# A nanobody against the OTU domain of an Arabidopsis deubiquitinase

How does a protein hold on to a surface where aromatic rings lie beside acidic side chains? The rings favor burial, while the carboxylates and any exposed backbone pay a price for losing water unless they find polar partners. That was the problem posed by our site on the OTU domain of OVARIAN TUMOR DOMAIN-containing deubiquitinating enzyme 4 from Arabidopsis thaliana.

The target sequence was: YSIIGIPGDGRCLFRSVAHGFCLRSGKLAPGEKMQRELADELRTRVADEFIQRRQETEWFVEGDFDTYVRQIRDPHVWGGEPELFMASHVLQMPITVYMKDDKAGGLISIAEYGQEYGKDDPIRVLYHGFGHYDALLLH

The starting binder, a nanobody of 116 residues, was: QLQLVESGGGLVQAGGSMRLSCAASGSVTFKAAGWHRQAPGKQRELVAAIKDEKPTYDDSVKGRFTISRDNTKNTVYLQMNSLKVEDTAVYYCARVDREGDWKMYWGQGTQVTVSS

Backbone model:
């Protein structure tokens, strides 16, 4: 596997997903400016998706729903797995989250979202802990 | 690794009752749990959820279904009364785990069939 390092600027989840989306769509890897722009666009669409699906999403977000959605629109707020769940709907693609297994070596899958859109060739992200994500390629 | 094991589904006559169970392996505290269903040819929909001991229900099941939990057994229940043919679906349990790390777990689903 290969890890595509992503800047830790509060956009890392959205940058990682956007990067994987480009590659899965048969496009070249986005440059820094394009990756940032796509990440910010995805963030906005994810926030809108929470609202569109409020009846399905309010039960699992932390705290007040309106406050949560307002905070996630801020480009400096770190995203988490609820945002990956909504991103799978926005993109209509499966997303798989991995962590490194430092003791056994290799990767472990820790979450899957959007499997209703297919199980083949998901967008893959690597979670490092403490809110940081990188893009991931499996060979 | 947390696994969710659903049970209690099957065939029941309209007007009848059924209780679904969702047990989790291991000793994991959760913030919220939800029951979803997917009828043939329809999208999966949230039916009932419980967050911080506060239940919420879809309008179509309010008054007929009750979500509850037993923390000593690490189990979430869905009591379904006055069942209708429209309630026929695969029912899925979902849970959101512990403070600090948001993590969602899904069960494999259990079939509920309501005959007229």
């Amino acid at each position: 596997y290969s890890i595509i390092g992503i800047p830790g600027d509060g956009r890392c989840l959205f940058r990682s997903v956007a990067h994987g989306f480009c590659l899965r769509s048969g496009k070249l890897a986005p440059g820094e400016k394009m990756q940032r722009e796509l990440a910010d666009e995805l963030r906005t669409r994810v926030a809108d998706e929470f609202i569109q699906r409020r009846q399905e999403t309010e039960w699992f977000v932390e705290g007040d729903f309106d406050t949560y959605v307002r905070q996630i629109r801020d480009p400096h707020v770190w995203g988490g797995e609820p945002e990956l769940f909504m991103a799978s709907h926005v993109l209509q693609m499966p997303i798989t989250v991995y962590m490194k297994d430092d003791k056994a070596g290799g990767l472990i899958s820790i979450a899957e979202y959007g499997q209703e859109y297919g199980k083949d060739d998901p967008i893959r992200v690597l979670y490092h802990g403490f809110g940081h994500y990188d893009a991931l390629l499996l060979h | 690794q947390l696994q969710l094991v659903e049970s209690g589904g099957g065939l029941v006559q309209a007007g009848g009752s059924m209780r679904l169970s969702c047990a989790a392996s291991g000793s994991v505290t959760f913030k919220a749990a939800g029951w979803h269903r997917q009828a043939p040819g329809k999208q999966r929909e949230l039916v009932a959820a419980i967050k911080d001991e506060k239940p919420t229900y879809d309008d179509s099941v309010k008054g007929r279904f009750t979500i509850s939990r037993d923390n000593t057994k690490n189990t979430v229940y869905l009591q379904m009364n006055s069942l209708k043919v429209e309630d026929t679906a695969v029912y899925y349990c979902a849970r959101v785990d512990r403070e600090g790390d948001w993590k969602m777990y899904w069960g494999q689903g259990t079939q509920v069939t309501v005959s007229s």

I'll number residues sequentially along each chain, without an antibody scheme. Every structure and binding outcome here was computed rather than measured. Each variant was ranked against the working design, meaning the best one up to that point.

## The aromatic patch and its surroundings

Let's begin at target Trp59 and Phe60, neighbors on a helix. The first design made the change p.Ala32Ile in CDR1, where the binder's alanine rested against Trp59. Predicted binding was weaker, and the alanine stayed. The variant could not be placed on the target with confidence, so I can only suggest that a branched side chain needed more room than the site offered.

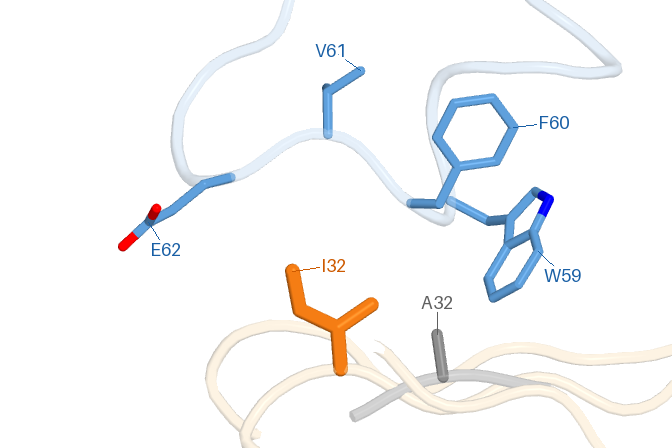
The change p.Ala32Ile, with the old side chain in gray, the new one in orange, and target Trp59, Phe60, Val61 and Glu62 in blue. These views use one predicted model apiece and draw its polar contacts as dashes; some don't hold up in repeat predictions, and the text doesn't count them.

The next design carried p.Lys103Met in CDR3, at a lysine that only grazed target Glu81 and Ile110. It was expected to be a weaker binder and was set aside. No reliable arrangement of the complex emerged. A positive charge near Glu81 may have been useful, but such faint contacts did not explain the result.

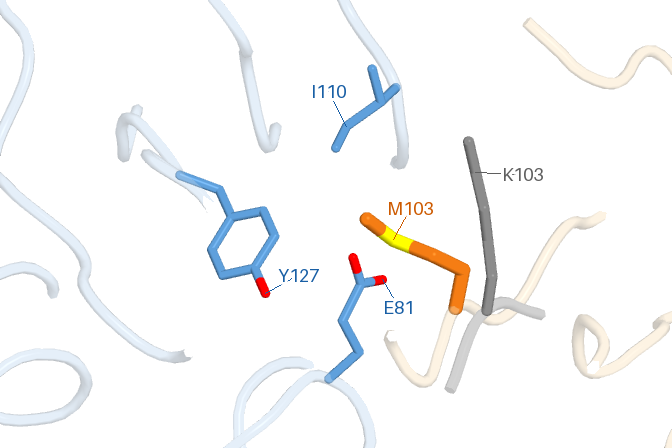
The change p.Lys103Met beside target Glu81, Ile110 and Tyr127.

In CDR2, p.Lys51Val replaced a lysine that hydrogen-bonded to the backbone of target Glu58 and Val61. Predicted binding weakened, so the lysine was kept. The variant's position on the target was uncertain. Valine's side chain is short and cannot donate a hydrogen bond, so it probably left those backbone carbonyls without a partner.

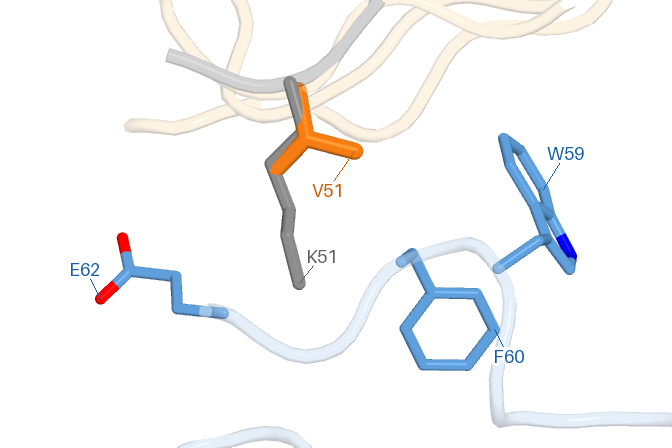
The change p.Lys51Val, with the old binder laid onto the new pose and target Trp59, Phe60 and Glu62 drawn.

Further along CDR2 came p.Thr56Ser, at a threonine with no lasting contact with the target. Predicted binding was about the same, and the working design stood. Serine found no steady partner either, which may explain the indifference. Elsewhere, binder Arg98 gained a salt bridge to target Glu62, while binder Met104 lost touch with target Phe85.

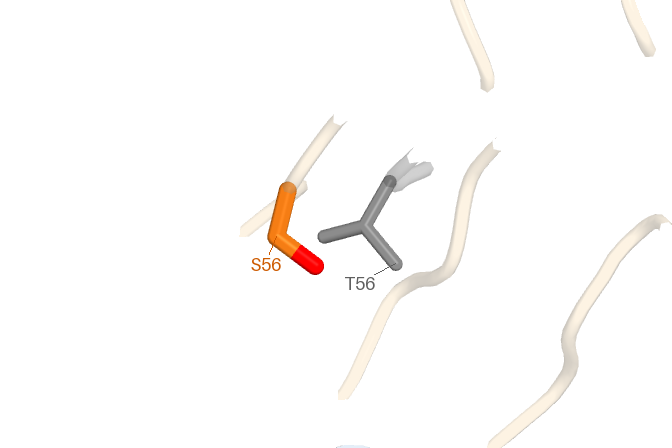
The change p.Thr56Ser, with no target residue near enough to be drawn.

## The loop around target Glu62

Now follow the target helix into the loop beyond it. The binder's Lys31, in CDR1, formed a salt bridge with target Glu62, and the next design made the change p.Lys31Met. Predicted binding was far stronger, and this became the working design. Methionine lay against target Phe60, Val61 and Glu62. Why might that beat a charge pair? An exposed salt bridge often earns little, because water already solvates both partners well. A flexible nonpolar chain probably gained more by covering the ring and its neighbors.

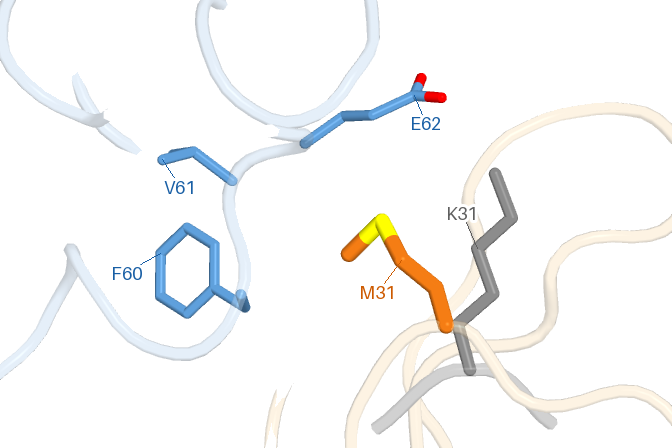
The change p.Lys31Met with target Phe60, Val61 and Glu62.

With Met31 in the binder, p.Ala32Leu altered the adjacent alanine, which still touched target Trp59. This design was expected to be a much weaker binder and was dropped. It gave no trustworthy picture of the interface. Taken with the isoleucine result, it suggested that there was little space for bulk beside the indole ring.

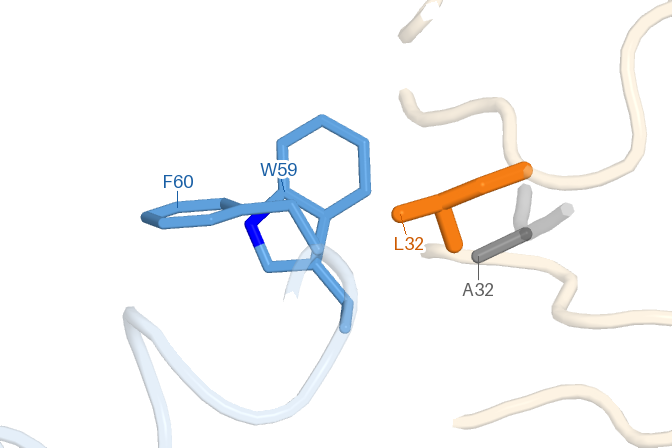
The change p.Ala32Leu with target Trp59 and Phe60.

Then came p.Lys51Ile. In the working design, this lysine hydrogen-bonded to the backbone of target Glu58, Val61 and Gly63. Predicted binding was far weaker, and again the lysine stayed. The binder had no well-defined placement. As with valine, the likely cause was the loss of a long side chain whose ammonium group could reach the carbonyls.

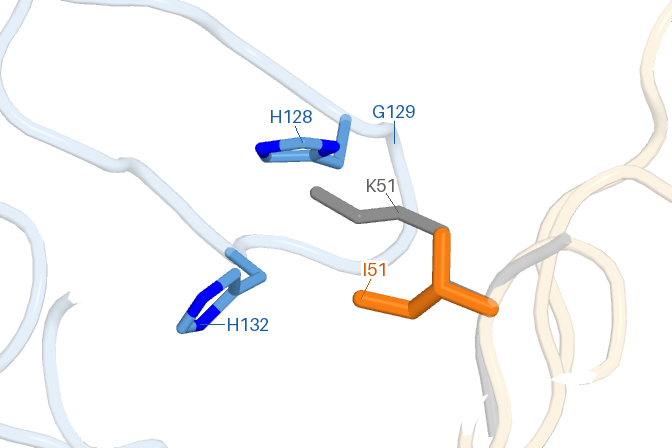
The change p.Lys51Ile, with the old binder laid onto the new pose and target His128, Gly129 and His132 drawn.

In CDR3, p.Arg98Asn replaced an arginine that formed a salt bridge with target Glu62. The design was expected to be a stronger binder, so Asn98 was carried forward alongside Met31. Asparagine made a hydrogen bond to the same glutamate. My reading is that a compact side chain kept the contact without the cost of ordering and desolvating a long, charged one.

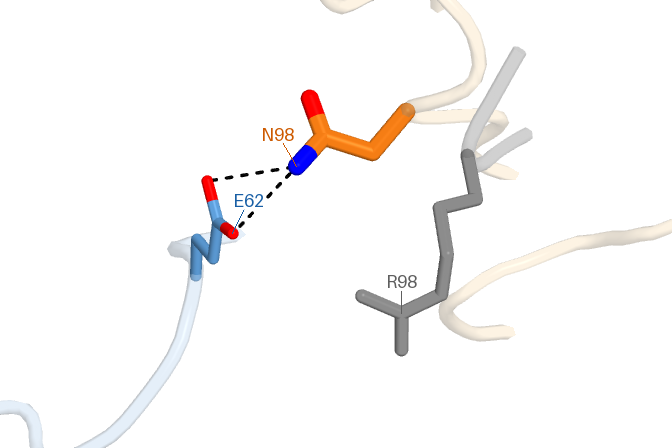
The change p.Arg98Asn next to target Glu62.

The following design, p.Asn98Thr, exchanged that asparagine, the hydrogen-bond partner of target Glu62. Predicted binding was essentially unchanged, and asparagine remained. Threonine leaned against the glutamate without the hydrogen bond, so in this background simple packing by another compact residue apparently served about as well.

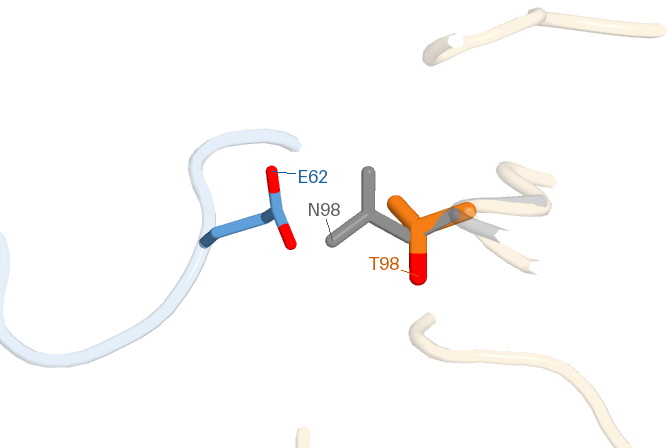
The change p.Asn98Thr next to target Glu62.

## Target Trp59 and the neighboring loop

Let's return to the binder's alanine that sat against target Trp59, this time with p.Ala32Ser. Predicted binding strengthened, and Ser32 joined Met31 and Asn98 in the working design. Serine preserved the packing and added a hydrogen bond to the backbone of Trp59. It was plausibly small enough to fit where isoleucine and leucine were not, while its hydroxyl offered something that alanine lacked.

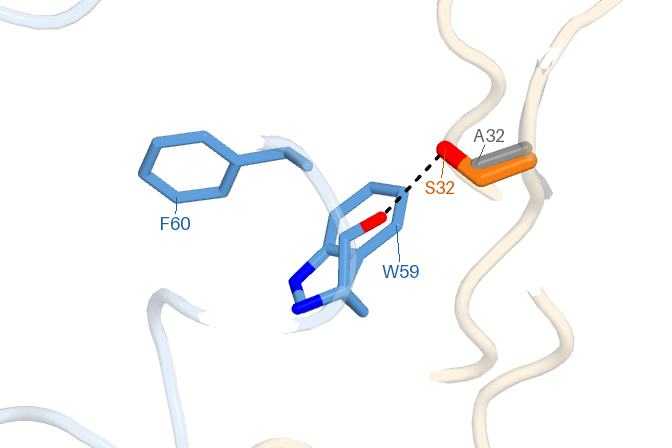
The change p.Ala32Ser with target Trp59 and Phe60.

Another binder alanine touched target Trp59 from the base of CDR3, and p.Ala94Ile enlarged it. The result was weaker predicted binding, so the change was not kept. Isoleucine still contacted the tryptophan, but binder His36 no longer did, and binder Val96 came away from target Phe60. The extra bulk seems to have held its own contact at its neighbors' expense.

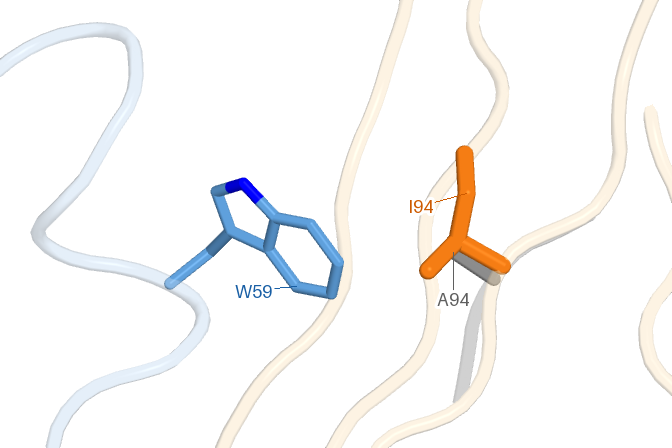
The change p.Ala94Ile beside target Trp59.

Next, p.Asn98Thr was made in the binder that now contained Ser32, with the asparagine still hydrogen-bonded to target Glu62. This design was expected to be a weaker binder, and asparagine was retained. Threonine again rested on the glutamate, but binder Met31 lost its packing against target Phe60, Val61 and Glu62. That loss probably accounted for the difference, although the contacts did not show why it happened. Notice that the same change had been neutral in the earlier background.

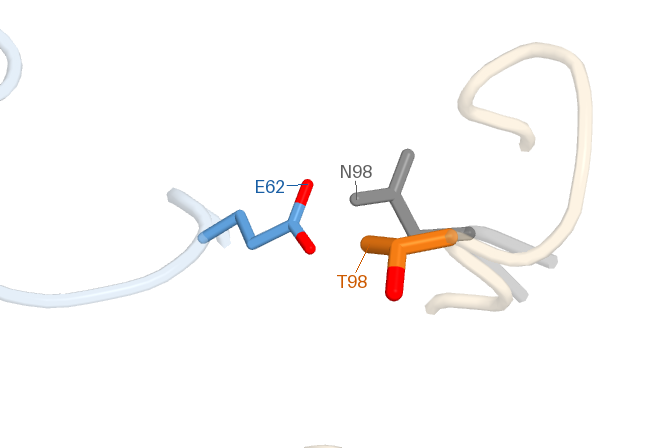
The change p.Asn98Thr in the Ser32 binder, with target Glu62.

## The rim at target Gln55

Back in CDR2, the binder's Asp58 made a hydrogen bond to target Gln55, and a design introduced p.Asp58Ser. Predicted binding held about level, leaving the working design as it was. Serine had no persistent target contact, while binder Gln43 picked up one with target Glu116. Either the hydrogen bond was worth little, I suspect, or the new contact made up for it.

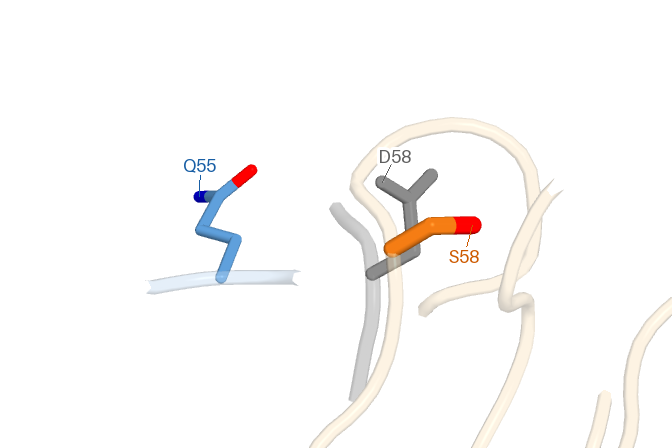
The change p.Asp58Ser near target Gln55.

The change p.Asp58Ile put a nonpolar residue in place of that same partner of target Gln55. This design was expected to bind about as well as the working design, which kept its aspartate. Isoleucine did not engage the target steadily, and nothing was gained elsewhere. Together, the two variants suggested that this hydrogen bond contributed little.

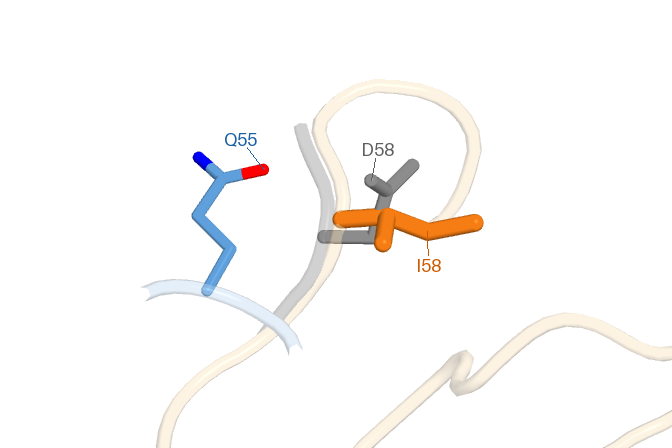
The change p.Asp58Ile near target Gln55.

## The interface as a whole

The best design of the series combined p.Lys31Met, p.Ala32Ser and p.Arg98Asn. Its predicted binding was far stronger than that of the start, and its interface was modelled with confidence.

Its sequence was: QLQLVESGGGLVQAGGSMRLSCAASGSVTFMSAGWHRQAPGKQRELVAAIKDEKPTYDDSVKGRFTISRDNTKNTVYLQMNSLKVEDTAVYYCARVDNEGDWKMYWGQGTQVTVSS

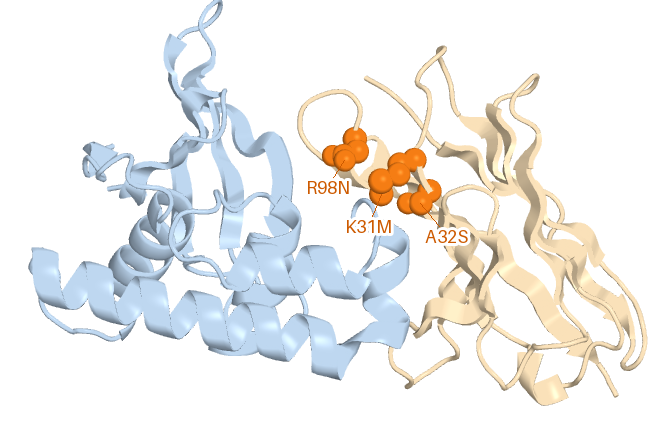
The whole final complex, with the target in pale blue, the binder in pale orange, and the side chains that differ from the start as orange spheres.

So what did this target want? The predictions favored a close enclosure of target Trp59, built from binder Ser32, His36, Leu46, Ala49, Lys51, Ala94, Val96 and Met104. Binder Val96, Trp102 and Met104 covered target Phe60, though those positions were never varied.

Within the binder, the predictions favored a flexible nonpolar methionine at 31, a small hydrogen-bonding serine at 32, a lysine at 51 to reach the target backbone, a small alanine at 94, and a compact asparagine at 98 facing target Glu62. Lysine was preferred to methionine at 103 for unclear reasons, while 56 and 58 tolerated what was tried. The changes to avoid, by these predictions, were added bulk at 32 or 94, a branched hydrocarbon at 51, and threonine at 98 once serine occupied 32.